A lysine on a surface loop stood out at the chosen site, its long side chain surrounded by antibody heavy-chain residues in the starting model. It belonged to a UDP-glucose/GDP-mannose dehydrogenase N-terminal domain-containing protein from Opisthokonta, possibly represented here by a single domain. The binder was an antibody Fv. All structures and outcomes below came from computer prediction, with no laboratory measurement behind them.

Target sequence: MVTKICGIGAGYVGGSTLSVIAKYCPEIQVTIVDISQKLIDQWNSDVLPIYEPGLDEIVHKVRGKNLFFSTDVDNAIDQAEVIFISVDTPTKKYGMGQVSI

Starting design: VH: EVQLQESGPSLVKPSQTLSLTCSVTGDTKTIPSWSWIRKFPGNKLEYMGYISYLEITNYHPSLKSRISITRDTSKNQYYLQLNSVTTEDTATYYCASEDEFVWGAGTTVTVSS VL: DIVLTQSPATLSVTPGDSVSLSCRASQSVRKFLHWYQQKSHESPRLLIKYATTLESGIPSRFSGSGSGTDFTLSINSVETEDFGMYFCQQDSNRIPTFGGGTKLEIK

Predicted complex (target, then binder):
């Protein structure tokens, strides 16, 4: 049974997808990491760095409970049973990328 | 849909510890946290704190020194412990689910000699 | 702590009247303001979440408006089952807080 997930990349896809997982699986610790302290600070603020319908409410409800945004990449990877790797891609012509290891 | 029921003593003496149980039934799989809220005489409501599924707690600052919220997953129960009570702690105590905005029926606790 | 001030404290009306209840926050809570109804000897019942979203199963005569610091719960054509206490609650930051309540009573 998976109990700890790490997402590498706090961009549009990583942030929104893993936040939904945290909402529906309160028993799973979801840690989203990024090297950008600025982006992590935005995810931890009152105004999220991206817009998606319903996302603000989701993050607000689960952040600090089982959803965490951190720059401590090495620790989060060491603890995780599943690692998602996502990258920011332009949304004009292609969908957002998401990978699972 | 979940149902919550508070239980515990209706009378506690000053300086003692108030201990209450929240028993939960129904589908709890998507509930991120469980909270305790109290309503004082005069209808003033105070949020006391919550505990998450991962046992992360968050307490009202005025209560931090004397409150403890815990859970027993095997029994689907959540507990409130409030130490060193005074008559000012007389209230109706509710447990609630944060994500579903659902409250228990409440249990009235009187603190008196 | 964010203080929520509800007004009026008591509102006396006749069934069929339309009413508005006010909740004002001491600082912005954005949309994170919720409205509850509580009748005697019952648990609070959610009416409106996120300032404007009507909870499933709540009659359409209830509506919410506002954002930031100034919020209104409206009841169009009050029915007899609507009498009771109404509370606003914010959970925009670390510690949720509640308003003092408005009692809706029959004139």
């Amino acid at each position: 049974m998976v109990t700890k997930i790490c997402g590498i990349g706090a961009g549009y896809v990583g942030g929104s997808t893993l936040s939904v997982i945290a909402k529906y699986c309160p028993e799973i610790q979801v840690t989203i990491v990024d090297i950008s302290q600025k982006l992590i600070d935005q995810w931890n603020s009152d105004v999220l760095p991206i817009y998606e319908p319903g996302l603000d409410e989701i993050v607000h409800k689960v952040r600090g409970k089982n959803l965490f945004f951190s720059t401590d990449v090495d620790n989060a990877i060491d603890q995780a049973e599943v690692i998602f790797i996502s990258v920011d891609t332009p949304t004009k012509k292609y969908g957002m990328g998401q990978v699972s290891i | 849909e979940v149902q919550l029921q508070e239980s515990g003593p209706s009378l506690v003496k000053p300086s003692q510890t108030l201990s209450l149980t929240c028993s939960v039934t129904g589908d709890t799989k998507t509930i991120p946290s469980w909270s305790w809220i109290r309503k004082f005489p005069g209808n003033k409501l105070e949020y006391m704190g919550y505990i998450s599924y991962l046992e992360i707690t968050n307490y009202h600052p005025s209560l931090k020194s004397r409150i403890s919220i815990t859970r027993d997953t095997s029994k689907n129960q959540y507990y409130l412990q409030l130490n060193s009570v005074t008559t000012e702690d007389t209230a109706t105590y509710y447990c609630a689910s944060e994500d579903e905005f659902v409250w228990g029926a409440g249990t009235t606790v009187t603190v008196s000699s | 702590d964010i203080v929520l001030t509800q007004s009026p404290a008591t509102l006396s009306v006749t069934p069929g009247d339309s009413v508005s209840l006010s909740c004002r926050a001491s600082q912005s809570v954005r949309k994170f303001l919720h409205w509850y109804q509580q009748k005697s000897h019952e648990s609070p019942r959610l009416l409106i979440k996120y300032a404007t979203t009507l909870e499933s199963g709540i009659p359409s005569r209830f509506s919410g408006s506002g954002s930031g610091t100034d919020f209104t719960l409206s009841i169009n054509s009050v029915e007899t089952e609507d009498f009771g206490m109404y509370f606003c609650q914010q959970d925009s930051n670390r510690i949720p807080t509640f308003g003092g309540g408005t009692k809706l009573e029959i004139k």

Binder residues are marked VH or VL, unmarked residues are the target's, and numbering is sequential along each chain. The lysine was K65. Around it, VH also covered a loop bearing P26 and E27, while VL faced D46 and the helical residues D56, E57 and H60. Each trial applied script-chosen swaps to the working design, the best found up to that point.

## Trial 1

VH P32I + VL F32Y changed a CDR-H1 proline resting on V62 and a CDR-L1 phenylalanine lying against H60. Predicted affinity rose, and the pair entered the working design.

The isoleucine reached K23, P26, V62 and K65, plausibly filling a patch of nonpolar side-chain carbon. The tyrosine stayed against H60 and added hydrogen bonding to D56, including its backbone. Either gain could have outweighed the loss of VH T30's contact with Y24 and VL K31's salt bridge to D56.

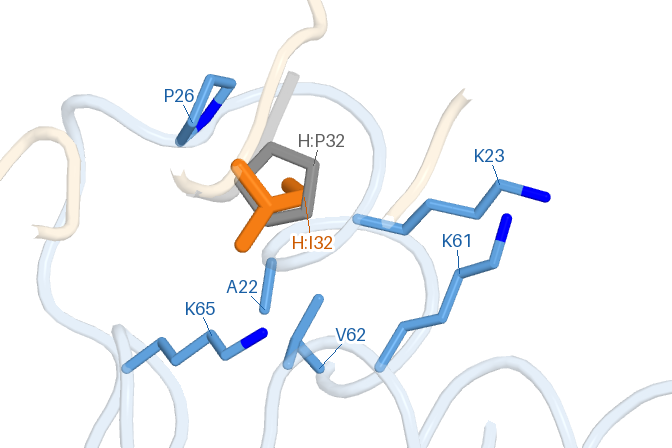
VH P32I is shown near K23, P26, V62 and K65, with the old side chain gray, the new one orange and target residues blue. Here and below, any dashes link polar atoms that lie close in one sampled model; a bond that most other predictions lack is treated as absent in the text.

## Trial 2

VL Y32S + VL Y50F replaced the tyrosine spanning D56 and H60 and a CDR-L2 tyrosine beside E57. Predicted binding was reduced, and the pair was dropped.

The phenylalanine still met E57, but the serine made no lasting contact, and VL K31 lost its hold on E57. Removing the ring at VL 32 was the likelier cause.

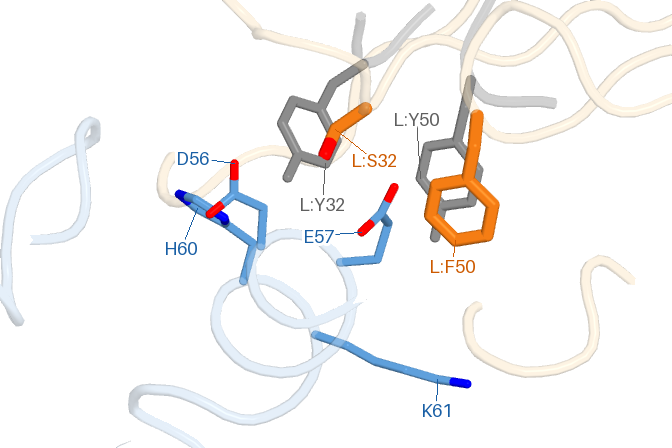
VL Y32S + VL Y50F are shown with D56, E57 and H60.

## Trial 3

VH T28S + VL K31H altered a CDR-H1 threonine with no regular target contact and a CDR-L1 lysine salt-bridged to E57. The variant outperformed the working design in silico and replaced it.

The serine likewise stayed clear of the target, while the histidine hydrogen-bonded to E57. A compact polar partner may have suited this glutamate, though the contacts did not clearly explain the gain.

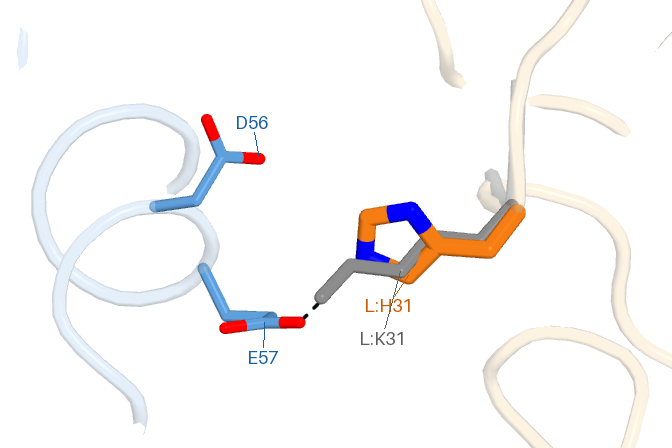
VL K31H is shown beside D56 and E57.

## Trial 4

VH D99G + VL R30K involved a CDR-H3 aspartate that lay against K61 and bonded to it through its backbone, and a CDR-L1 arginine linking the D46 backbone to a salt bridge with D56. Predicted affinity fell sharply, so neither swap was kept.

The lysine preserved both of the arginine's links. The glycine kept the backbone bond but lost the close fit against K61, and VH I56 left K65. A looser CDR-H3, deprived of an acid near K61, could have been responsible, as could the lysine's smaller charged group.

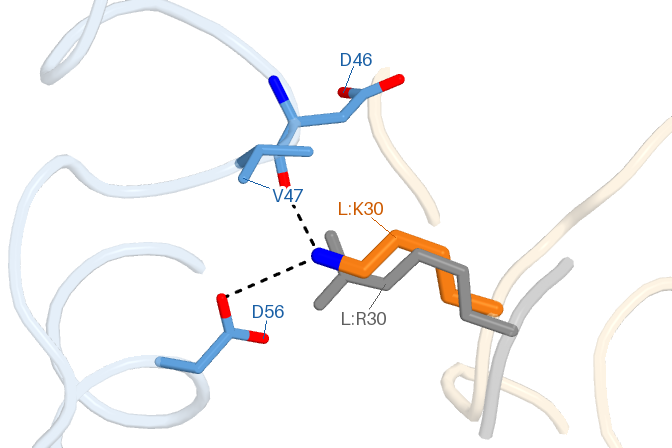
VL R30K is shown with D46 and D56.

## Trial 5

In VH K29R + VH S52I, the outgoing CDR-H1 lysine had only grazed P26, and the CDR-H2 serine had sat against K65. The modelled interaction got much weaker, and the working design stood.

The arginine merely brushed Y24 and P26. The isoleucine still met K65, but VH L54 lost N66 and VH I56 lost K65 and F68, suggesting that the added bulk pushed CDR-H2 away.

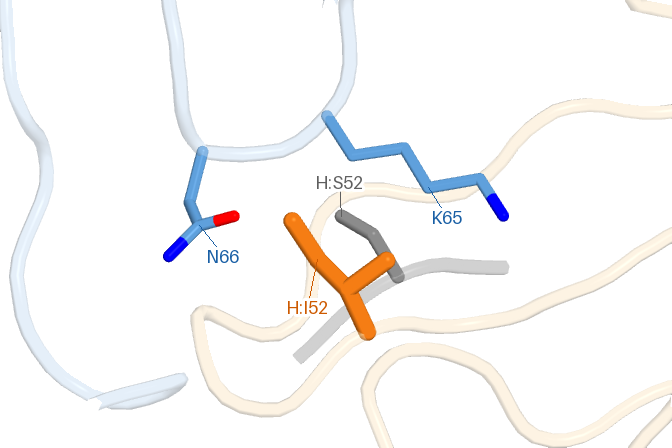
VH S52I is shown next to K65 and N66.

## Trial 6

VL H31K + VL Y32F reverted the histidine bonded to E57 and the tyrosine engaging D56 and H60. Predicted binding was essentially unchanged, and the working design was retained.

The lysine lay along D56 and E57, salt-bridging the latter. The phenylalanine kept H60 without hydrogen bonding to D56. Alongside trial 2, this suggested that the ring mattered more than its hydroxyl, although the lysine might have compensated.

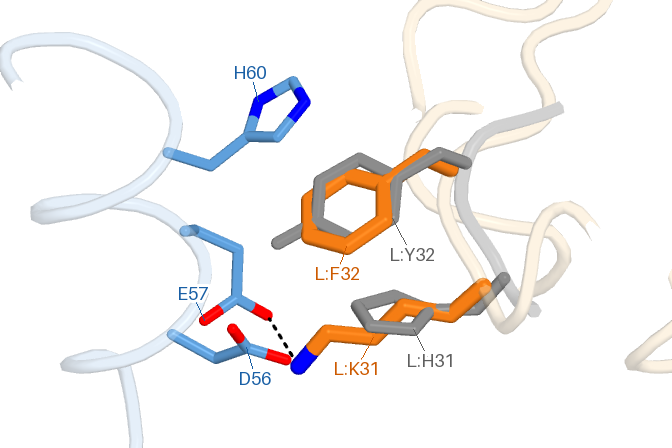
VL H31K + VL Y32F are shown with D56, E57 and H60.

## Trial 7

VH L54R + VL D91A replaced a CDR-H2 leucine nestled among E27, Q29 and N66, and a CDR-L3 aspartate whose backbone bonded to H60. The pair was predicted to be strongly deleterious and was discarded.

The arginine bonded to the E27 backbone but left N66 and approached the similarly charged K4. The alanine lost H60, and the Fv shifted on the target. Both repulsion and the lost anchor may have contributed.

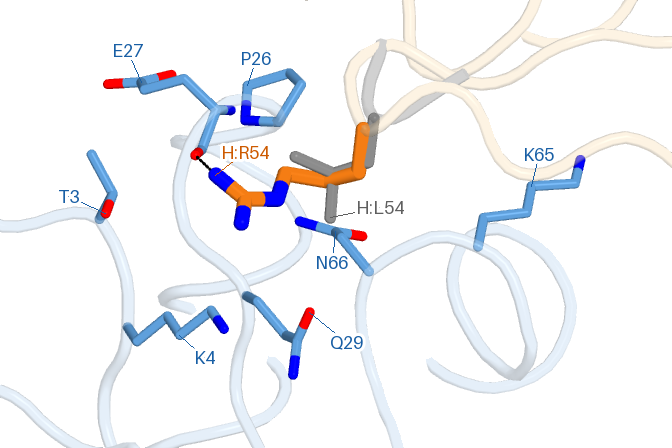
VH L54R is shown among K4, E27, Q29 and N66.

## Trial 8

VH F101Y + VL R94G changed residues in CDR-H3 and CDR-L3, neither of which consistently touched the target in the working design. Predicted binding was improved, and both swaps were carried forward.

The tyrosine just skimmed K61, and the glycine remained out of contact. These contacts did not account for the gain, which may have reflected a change in loop shape.

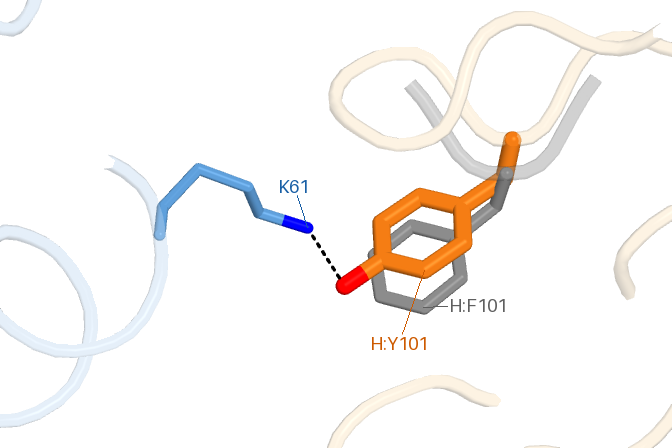
VH F101Y is shown near K61.

## Trial 9

VH Y53W + VH L54H altered neighbours in CDR-H2, the tyrosine covering P26 and E27 and the leucine meeting E27, Q29 and N66. This variant underperformed in silico and was set aside.

The tryptophan kept the same partners. The histidine bonded to the E27 backbone and gained I28 but gave up N66. Larger rings may have fitted this surface less well.

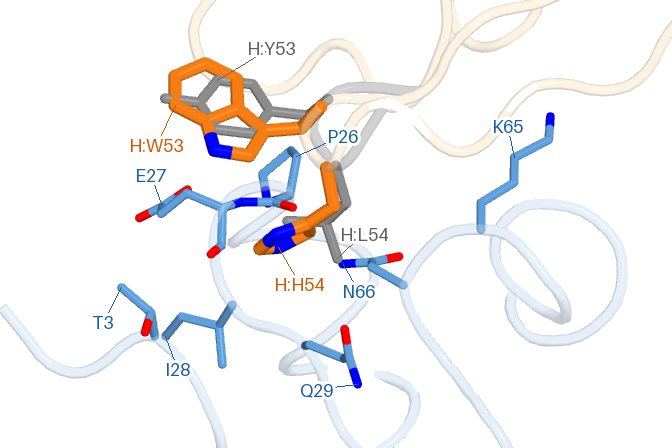
VH Y53W + VH L54H are shown with P26, E27, I28, Q29 and N66.

## Trial 10

VH L54N + VL D91N again changed the leucine among E27, Q29 and N66 and the aspartate backbone-bonded to H60. Predicted affinity fell, leaving the working design in place.

VL N91 preserved the H60 bond, whereas VH N54 traded the leucine's packing for a bond to the K65 backbone. Every replacement at VH 54 had gained a hydrogen bond yet lost the leucine's fit against N66, hinting that nonpolar shape counted for more.

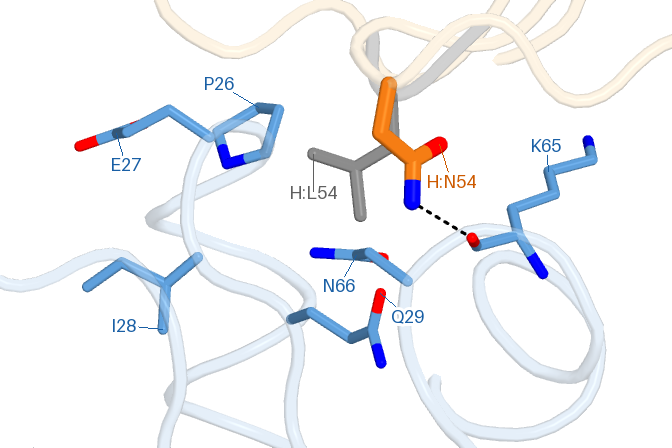
VH L54N is shown with E27, Q29, K65 and N66.

## Trial 11

VH Y101F + VL H31K reverted the tyrosine at the edge of K61 and the histidine that touched and hydrogen-bonded to E57. The modelled interaction got weaker, and the reversions were rejected.

The phenylalanine lost touch with the target, while the lysine salt-bridged E57. Since that lysine was tolerated in trial 6, the VH 101 hydroxyl may have mattered, but the two trials differed in other ways too.

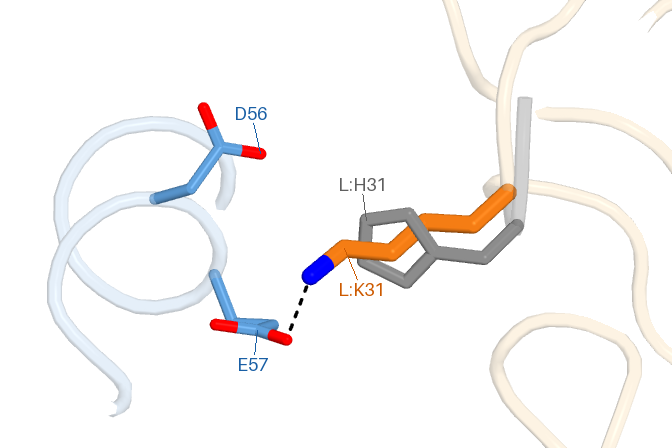
VL H31K is shown against D56 and E57.

## Trial 12

VH Y50R + VL S92E replaced a CDR-H2 tyrosine flanking K65 and a CDR-L3 serine in faint contact with H60. Predicted binding was reduced, so the pair was not adopted.

The arginine still lay against K65, now pairing positive charges. The glutamate made a backbone bond to H60 but sat near the acidic D46. Repulsion at either place was a plausible cause.

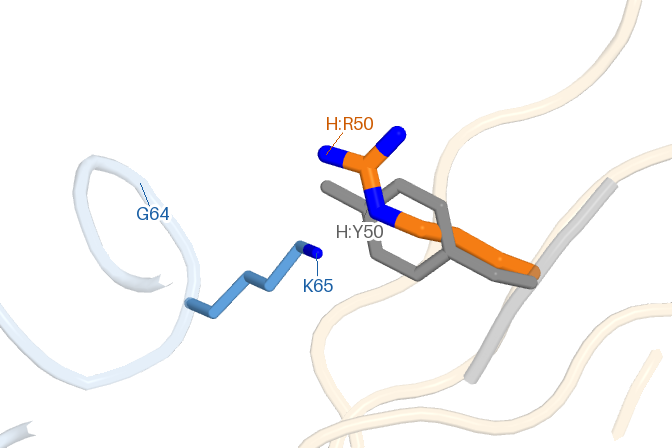
VH Y50R is shown beside G64 and K65.

## Trial 13

VH S33E + VL N93H changed a CDR-H1 serine that touched and hydrogen-bonded to K65, and a CDR-L3 asparagine bonded to D46. The swaps were predicted to be deleterious together and were left behind.

The histidine maintained the D46 bond, and the glutamate formed a salt bridge with K65 in place of the serine's close fit. Accommodating a longer, charged side chain there may have cost more than the bridge returned.

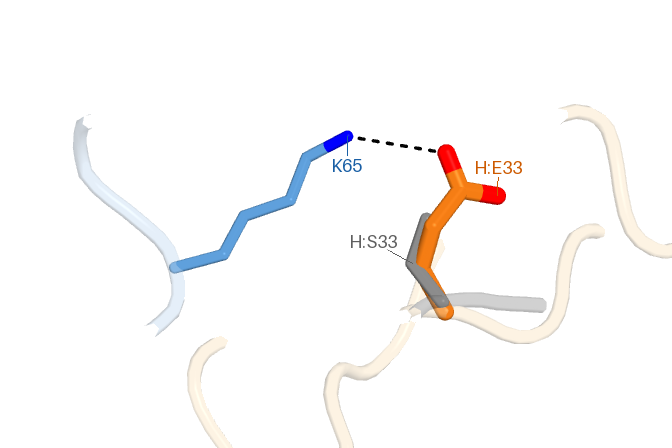
VH S33E is shown with K65.

## Trial 14

VH I32Y + VH Y53H exchanged the isoleucine touching K23, P26, V62 and K65 and the tyrosine over P26 and E27. The variant underperformed badly in silico and was abandoned.

The histidine kept both partners. The new tyrosine hydrogen-bonded to K23 and reached K61 but left K65, while VH I56 also lost K65 and VH D99 its fit against K61. The ring was probably too large for the isoleucine's space.

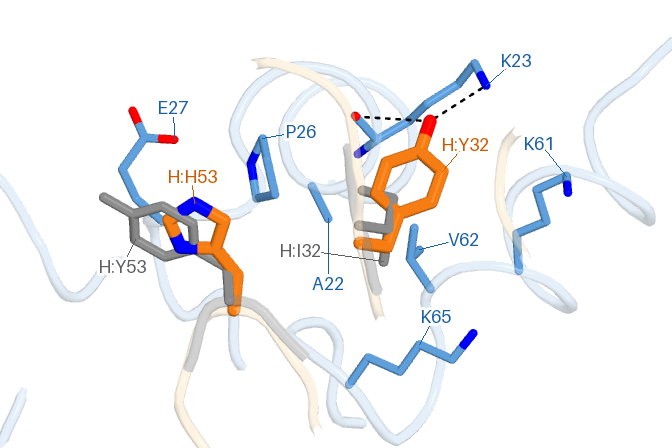
VH I32Y + VH Y53H are shown with K23, P26, E27, K61, V62 and K65.

## Trial 15

VH I32P + VL R30S replaced that same isoleucine and the arginine linking D46 and D56. Predicted affinity fell steeply, and the working design was kept.

The proline touched only V62, and the serine scarcely reached D46. VL H31 switched from E57 to D56, VL Y32 lost its bond to the D56 backbone, and VH I56 left K65. New salt bridges from VH D99 to K23 and K61 apparently could not offset losses on both chains.

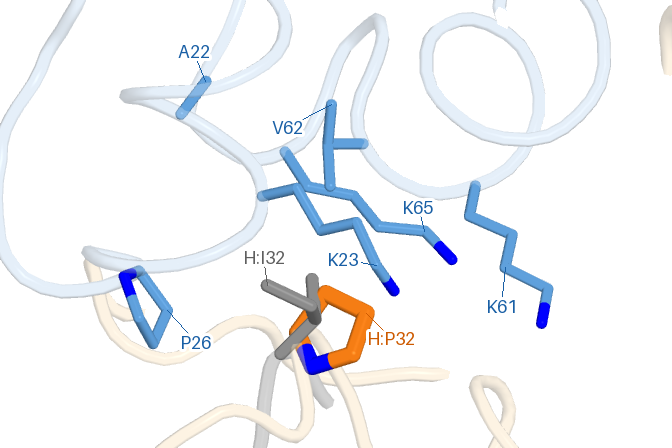
VH I32P is shown with K23, P26, V62 and K65.

## Trial 16

VH Y50P + VH Y101R removed the tyrosines flanking K65 and skimming K61. The modelled interaction weakened, and neither swap was retained.

The proline no longer contacted the target, the arginine brought positive charge close to K61, and VH I32 traded P26 for K61. Lost cover over K65 and repulsion from K61 were both credible explanations.

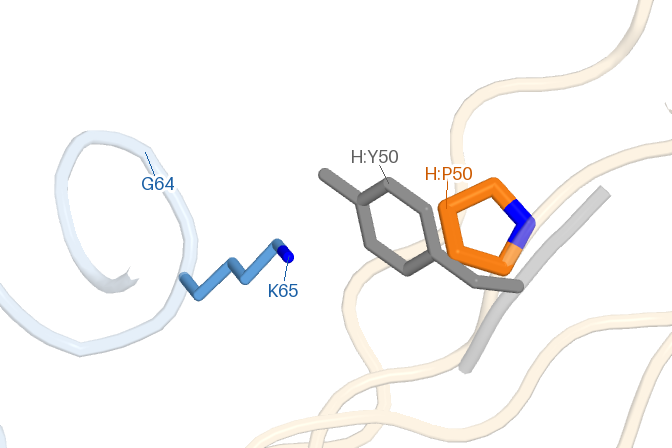
VH Y50P is shown near G64 and K65.

## Trial 17

VH I31L + VH I32T changed adjacent CDR-H1 isoleucines, the first lightly touching P26 and the second spanning K23, P26, V62 and K65. Predicted binding was reduced, and the working design remained.

The leucine behaved like its predecessor. The threonine held P26 and V62 but reached neither lysine, and VH D99 lost its fit against K61. The shorter, more polar side chain probably underfilled the patch.

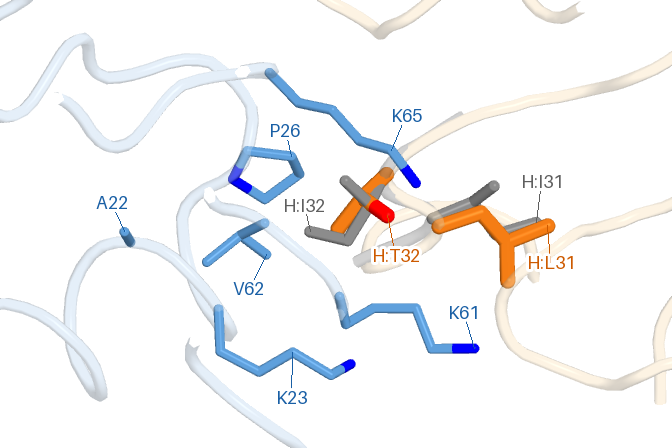
VH I31L + VH I32T are shown with K23, P26, V62 and K65.

## What the predictions favored

The best design overall came from trial 8 and carried VH T28S + P32I + F101Y and VL K31H + F32Y + R94G. Its predicted binding was greatly improved over the start, and its interface was modelled with confidence.

Final design: VH: EVQLQESGPSLVKPSQTLSLTCSVTGDSKTIISWSWIRKFPGNKLEYMGYISYLEITNYHPSLKSRISITRDTSKNQYYLQLNSVTTEDTATYYCASEDEYVWGAGTTVTVSS VL: DIVLTQSPATLSVTPGDSVSLSCRASQSVRHYLHWYQQKSHESPRLLIKYATTLESGIPSRFSGSGSGTDFTLSINSVETEDFGMYFCQQDSNGIPTFGGGTKLEIK

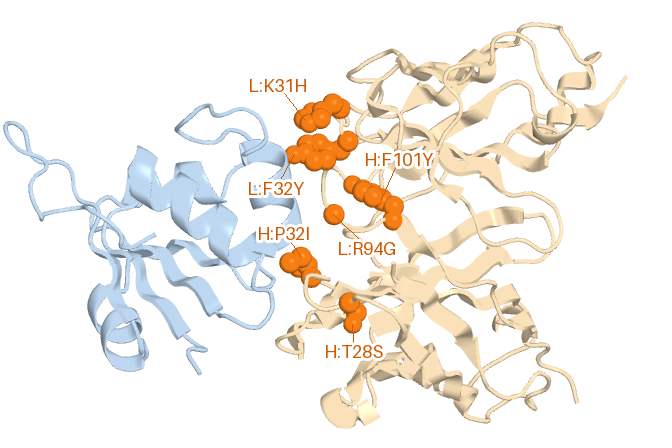
The final complex is shown with the target pale blue, the binder pale orange and side chains differing from the start as orange spheres.

Because swaps always came in pairs, each preference remained an inference. The predictions favored a close-fitting, mostly uncharged enclosure for K65: small serines at VH 33 and 52, tyrosine at VH 50 and isoleucine at VH 56, with VH E98 supplying a salt bridge. They favored isoleucine at VH 32 for the patch formed by K23, P26, V62 and K65, tyrosine at VH 53 over P26 and E27, and leucine at VH 54 among E27, Q29 and N66. Near K61, they favored VH D99 and, more tentatively, VH Y101.

On the light chain, the preferred features were an aromatic ring at VL 32 and the backbone bond from VL D91 for H60, arginine at VL 30 for D46 and D56, asparagine at VL 93 for D46, and a hydrogen-bond donor such as histidine at VL 31 for E57. The predictions weighed against positive charge near K4, K61 or K65, negative charge near D46, extra bulk at VH 33 or 52, and trading snug nonpolar contact for a new hydrogen bond.